Stepwise editing of a minibinder against a Pseudomonadaceae partitioning protein

The target was a partitioning protein from Pseudomonadaceae.

Target sequence: MNTAAFASVAAYLLAMAVTAPEPVGLTVGVTTIVDVQQHYTIIDRIGTSYTGGPVLNLSEWEINIDGVTDIQLAFNAEGILDVATVKADKLHLDEVLNGLSNQLQISADQSSLGFENVTFMSGTIEVVVESHPLDPQFTVNYISAGFKHARIQAQRQYA

Starting binder sequence: MSEEERARVVRELRRMMRRVAMGGLLNHEDRERHRREFDEVLDELHRKGFLSDEDLEFYKKGAELYKKYHDEVFAR

All structures and binding outcomes below came from computational prediction, and none was measured.

Candidate 1. The predicted effect of G23->E on binding was strongly negative. G23, in the binder's first helix, had no consistent target contact, and with glutamate there the binder could not be placed reliably. The contacts did not explain this, although the position may lack room for a large, charged side chain. The starting design remained the incumbent.

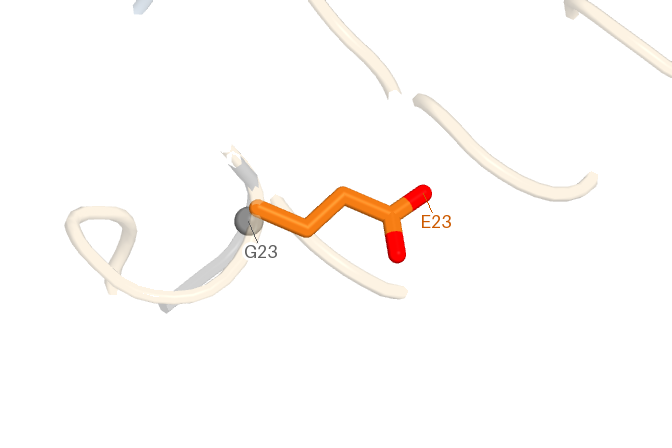
G23->E, with the old side chain gray and the new one orange; target residues, blue in close-ups, were too distant to be drawn. In every panel, a dashed line is a polar contact in that particular model; the text follows the consensus of the predictions, so the two can differ.

Candidate 2. R15->P, D30->E and F58->Y gave a much worse predicted binder and were dropped. In the incumbent, R15 grazed target D44, D30 hydrogen-bonded to the backbone of target T48, and F58 had no regular partner. No dependable complex emerged after editing. Proline may have disrupted helix 1, or the longer glutamate may have spoiled the hydrogen bond.

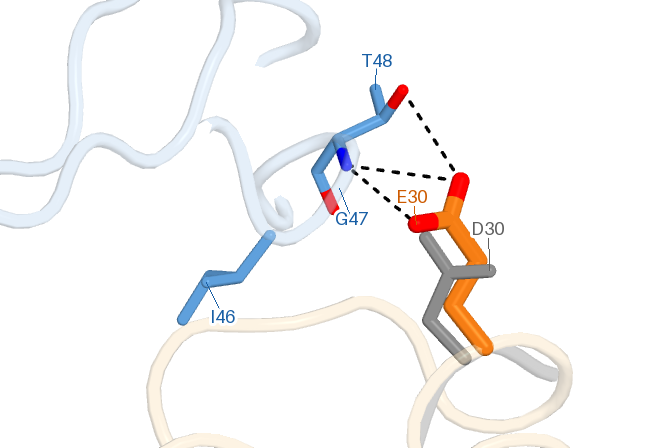
D30->E beside target I46, G47 and T48.

Candidate 3. A63->L and F74->I, within the binder's third helix, favored predicted binding, and this design became the incumbent. Position 63 made no lasting target contact in either form. F74 had rested against target R151, whereas I74 formed a backbone hydrogen bond with it. Binder R31 lost its proximity to the like-charged target R151 and bonded to target Y50, while binder V73 met target L113. Reduced repulsion may have helped, but neither edit could be credited alone.

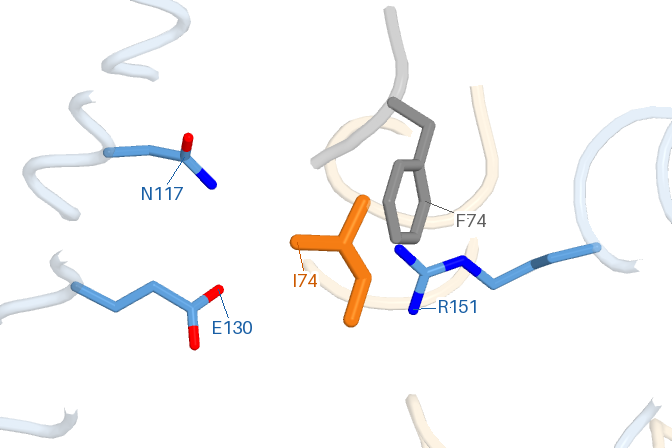
F74->I with target N117, E130 and R151, the old binder overlaid on the new pose.

Candidate 4. Introduced into the incumbent, Y66->I and D71->N were a setback for predicted binding and were not kept. In helix 3, Y66 had lain against target F115, and D71 had made a backbone hydrogen bond with target Q155. Neither replacement held a target contact. The shorter, branched isoleucine probably could not span the gap that the tyrosine ring had bridged.

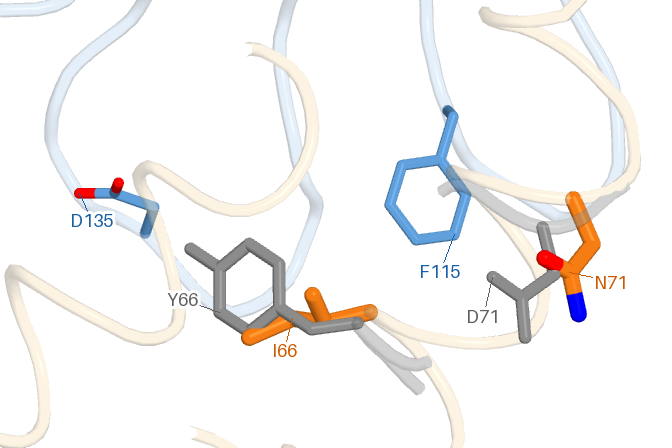
Y66->I and D71->N near target F115 and D135.

Candidate 5. The paired edits R19->F and Y69->K greatly weakened predicted binding and were rejected. R19 had formed a salt bridge with target D44 and leaned on target I46. Y69 had covered target F115 and E130, hydrogen-bonding to target N117 and E130. The edited binder had no credible placement, plausibly because helix 1 lost a charge pair while helix 3 lost an aromatic anchor.

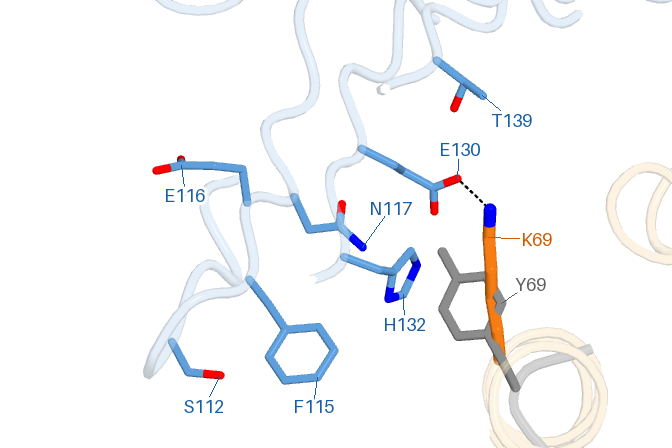
Y69->K among target S112, F115, N117, E130 and H132.

Candidate 6. When edited by G24->P, the binder was expected to bind more strongly, and it became the incumbent. Both residues, near the end of helix 1, made a backbone hydrogen bond with target R151. Binder L25, E72 and I74 gained contacts with target A74, S112 and Q155, respectively, while binder H28 let go of target Y50. Proline restricts a backbone that glycine leaves flexible, so it may have steadied a useful local shape.

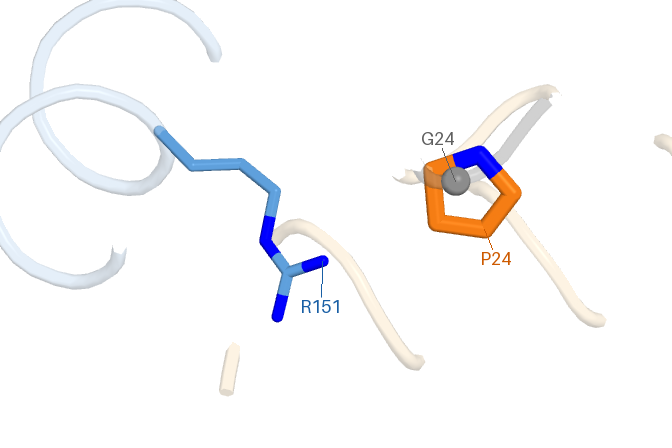
G24->P next to target R151.

Candidate 7. The modelled effect of A21->D, L25->F and G62->R on binding was positive, and all were carried forward. A21 and G62 had lacked stable partners, whereas D21 and R62 formed salt bridges with target K87 and D135, respectively. L25 had touched target V55, A74 and V83. The larger F25 spread across target V83, T85, N141, I143 and F147, and its backbone bonded to that of target Y50. Charge pairing and fuller coverage of this partly hydrophobic patch may both have contributed.

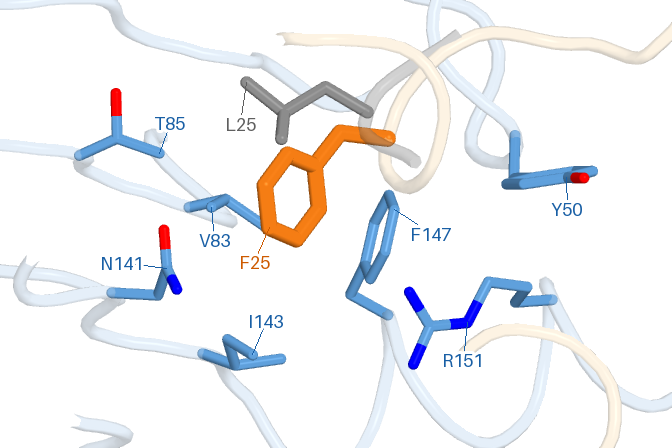
L25->F among target Y50, V83, T85, N141, I143 and F147.

Candidate 8. R18->H with L26->V produced a far poorer predicted binder, so the incumbent stayed. H18 replaced the salt bridge to target D70 with hydrogen bonds to target N57 and D70. In the loop after helix 1, V26 still touched target I46, G47 and V55, but binder M22 lost target I46 and binder P24 lost its bond to target R151. The shorter valine may have seated this segment less well, though its effect was not isolated.

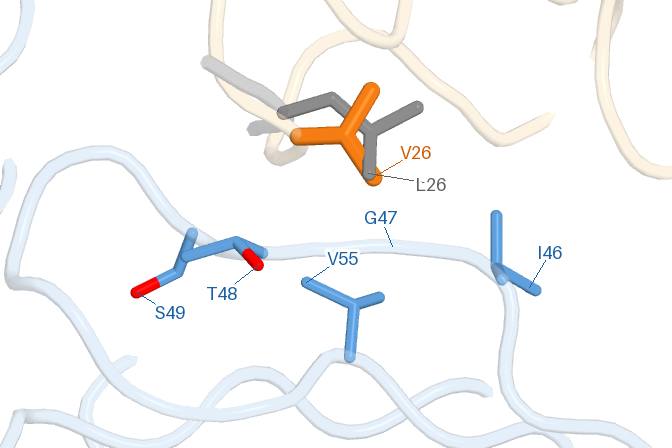
L26->V against target I46, G47, T48, S49 and V55.

Candidate 9. R18->L, N27->Q and R62->Y, within the binding region, had a roughly neutral influence on predicted binding and were not adopted. L18 gave up the salt bridge but lay against target D70, Q72 and K87. Q27 preserved the backbone pairing with target T48. Y62 exchanged the salt bridge to target D135 for a hydrogen bond and added contact with target H132 and L134. New packing apparently offset the lost charge pairs.

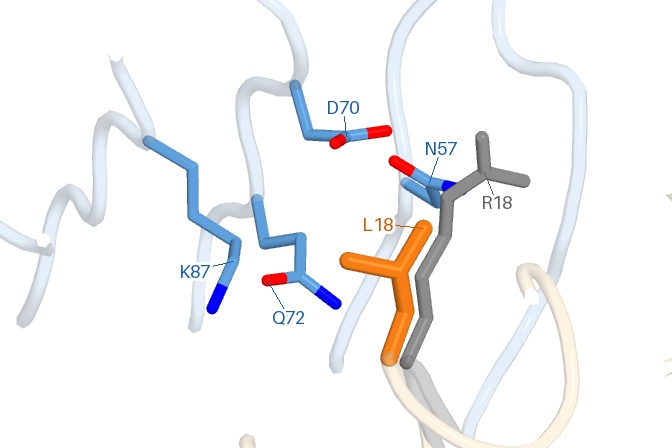
R18->L near target N57, D70, Q72 and K87.

Candidate 10. Introduced together, M22->V and Y66->R were a setback for computed binding and were discarded. M22 had reached target I46, Q72 and T85, whereas V22 touched target V55 in place of T85. R66 formed a salt bridge with target D135, but it lacked tyrosine's contact with target F115 and sat near the positive target K87. Repulsion and altered packing may have outweighed the new charge pair.

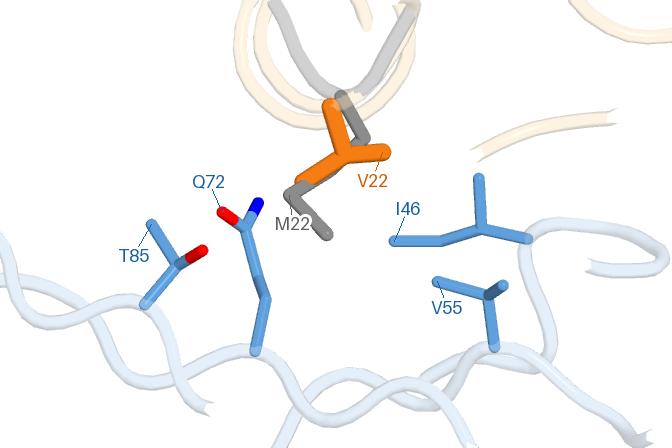
M22->V with target I46, V55, Q72 and T85.

Candidate 11. The combined edits R15->S, F25->N and L26->F weakened predicted binding, leaving the incumbent in place. S15 lost only a marginal contact with target D44. N25 hydrogen-bonded to target Q72 and T85 but surrendered the ring's broad packing, including that on target V83, I143 and F147. F26 retained leucine's partners and added target Q72. Lost hydrophobic burial at binder position 25 seemed the likeliest cost.

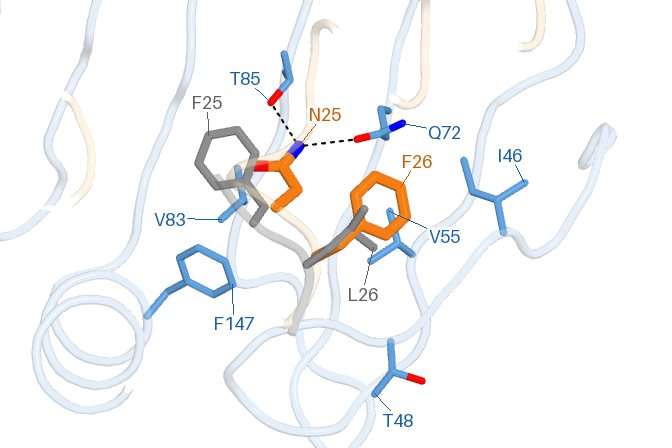
F25->N and L26->F with target I46, V55, Q72, V83, T85 and F147.

Candidate 12. When edited by P24->G and N27->P, the binder was expected to bind much less strongly, and it was set aside. G24 only brushed target R151, where proline had made a backbone hydrogen bond. Loop residue P27 touched target Y50 but lost the backbone pairing with target T48, consistent with proline's lack of an amide hydrogen. That loss probably compounded the reversal of the favorable edit in candidate 6.

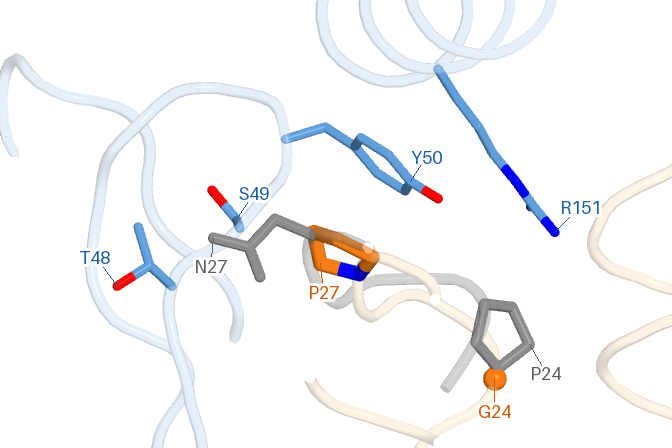
N27->P and P24->G beside target T48, S49, Y50 and R151.

Candidate 13. The predicted effect of L26->D, Y66->W and Y69->S was severely negative, and none was retained. L26 had occupied the nonpolar surface of target I46, G47 and V55, while both tyrosines had rested on target F115 and made hydrogen bonds nearby. The new complex was too uncertain to interpret. Burying aspartate would be costly and serine could not replace a ring, while tryptophan's role remained unknown.

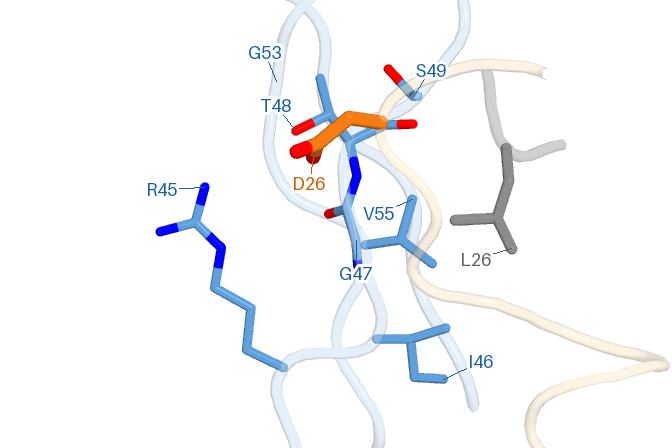
L26->D, overlaid on the earlier design's pose, with target I46, G47, T48 and V55.

Candidate 14. R18->Y, P24->D and N27->D gave a worse predicted binder and were dropped. Y18 lay against target D70 and K87 and bonded to target Q137, but made no salt bridge. D24 lost the backbone bond to target R151, and D27 kept its backbone pairing with target T48 without the accompanying packing. Binder Y69 also disengaged from target E130. Losing proline's rigidity may have added to these scattered costs.

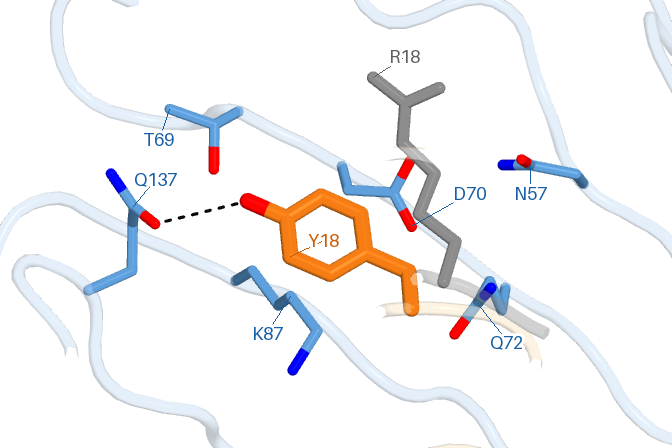
R18->Y among target N57, D70, Q72, K87 and Q137.

Candidate 15. H34->R and R62->H, both at the interface, heavily disfavored modelled binding, and the incumbent stood. In helix 2, R34 kept the hydrogen bond to the backbone of target I46 but no longer packed against that residue. H62 traded the salt bridge for contacts with target H132 and D135, and binder Y69 lost target E130. Because a design with Y62 had tolerated losing that bridge, the edit at position 34 was a plausible but unproven cause.

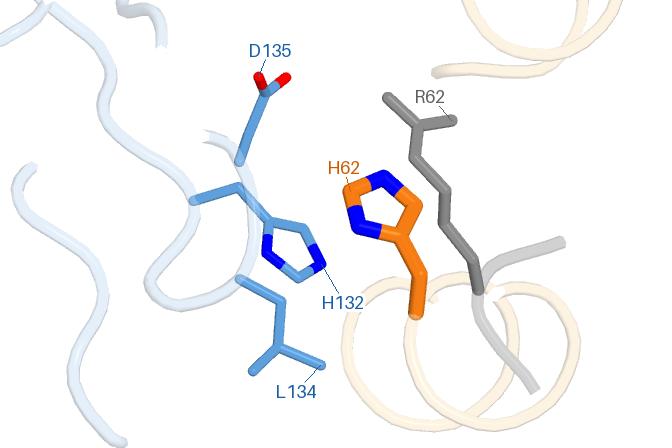
R62->H beside target H132, L134 and D135.

Candidate 16. Introduced into the incumbent, H28->K and R62->W were an essentially neutral change for predicted binding and were not kept. K28 lost histidine's contact with target Y158. W62 settled against target H132 and L134 and hydrogen-bonded to target D135 in place of the salt bridge. As with tyrosine, a large aromatic side chain here appeared able to compensate for the missing charge.

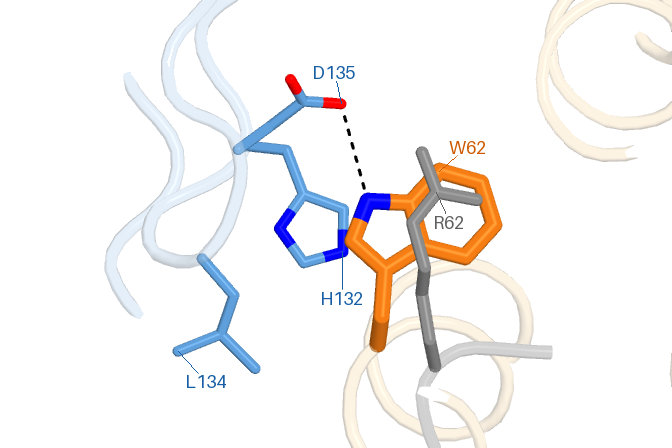
R62->W beside target H132, L134 and D135.

Candidate 17. The helix 3 edits Y69->F and I74->Q weakened predicted binding and were rejected. F69 kept the ring contacts with target F115 and E130 but, lacking a hydroxyl, lost the hydrogen bonds to target N117 and E130. Q74 merely skimmed target R151, whereas isoleucine had nestled against target R151 and Q155. Either loss could have accounted for the decline.

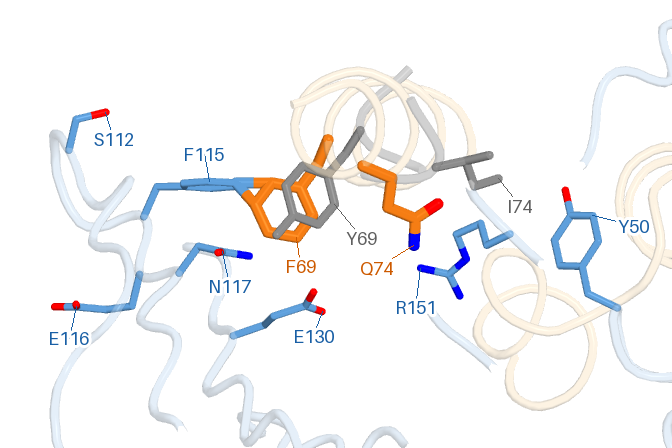
Y69->F and I74->Q with target S112, F115, N117, E130 and R151.

Candidate 18. When edited by F25->H, L26->V and E72->S, the binder was expected to bind far less strongly, so the incumbent remained. H25 touched target V83 and bonded to target T85 and N141, but lost target I143 and F147. V26 retained only target V55, and S72 lost glutamate's hydrogen bond to target S112. Smaller side chains at binder positions 25 and 26 probably left the hydrophobic surface poorly covered.

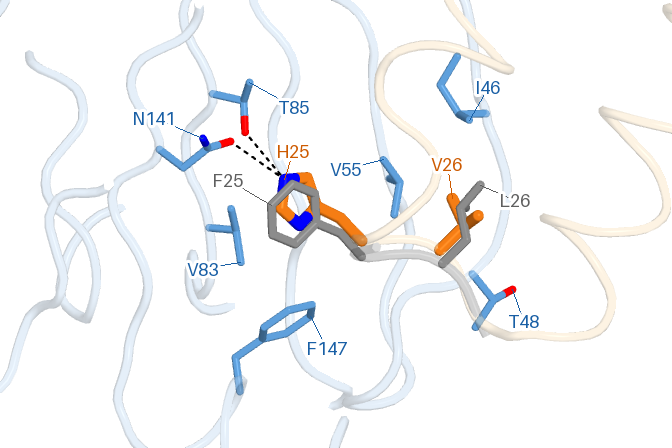
F25->H and L26->V with target I46, V55, V83, T85, N141 and F147.

Candidate 19. The computed effect of L26->K, H34->N and E72->A on binding was strongly negative, and the edits were discarded. L26 and H34 had both pressed against target I46, and E72 had bonded to target S112. No trustworthy bound arrangement was obtained. As with aspartate, a charge at binder position 26 probably suited the nonpolar surface poorly, although the other edits may have contributed.

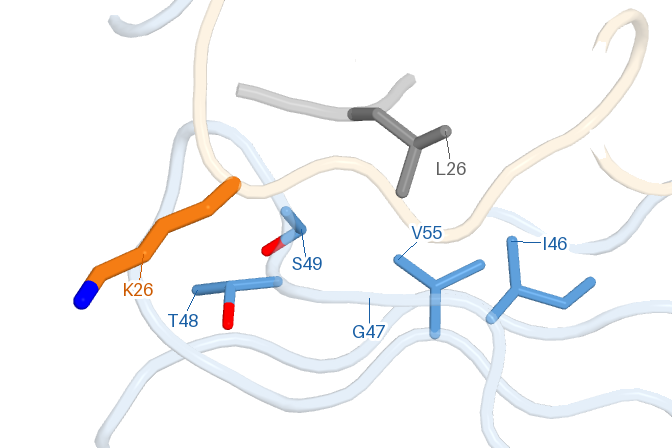
L26->K, overlaid on the earlier design's pose, with target I46, G47, T48, S49 and V55.

The best design overall was candidate 7, which carried A21->D, G24->P, L25->F, G62->R, A63->L and F74->I. It was predicted to bind far better than the starting design, and its interface was modelled with confidence.

Final binder sequence: MSEEERARVVRELRRMMRRVDMGPFLNHEDRERHRREFDEVLDELHRKGFLSDEDLEFYKKRLELYKKYHDEVIAR

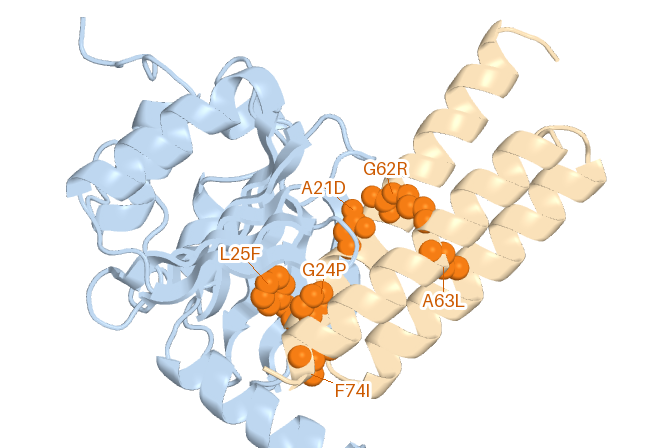
The final complex, with the target pale blue, the binder pale orange and side chains that differ from the start as orange spheres.

The predictions favored a hydrophobic center where binder helix 1 met the following loop: methionine at 22 against target I46, Q72 and T85, phenylalanine at 25 over target V83, I143 and F147, and leucine at 26 on target I46, G47 and V55. They also favored proline at binder position 24, the only improvement traced to a single edit. The other side-chain preferences here were inferred from combined edits. These included a residue at 27 able to pair its backbone with target T48, and histidine at 34 against target I46.

Around this center, the preferred design matched binder R18, R19, D21 and R62 with the opposite charges of target D70, D44, K87 and D135, respectively, although leucine at 18 and tyrosine or tryptophan at 62 appeared tolerable. Along helix 3, the predictions favored tyrosines at 66 and 69 on target F115, the latter also bonding to target N117 and E130, and isoleucine at 74 against target R151 and Q155. They disfavored binders with glutamate at 23, polar residues at 25, valine or a charge at 26, or proline at 15 or 27, and new hydrogen bonds did not appear to repay lost packing at the center.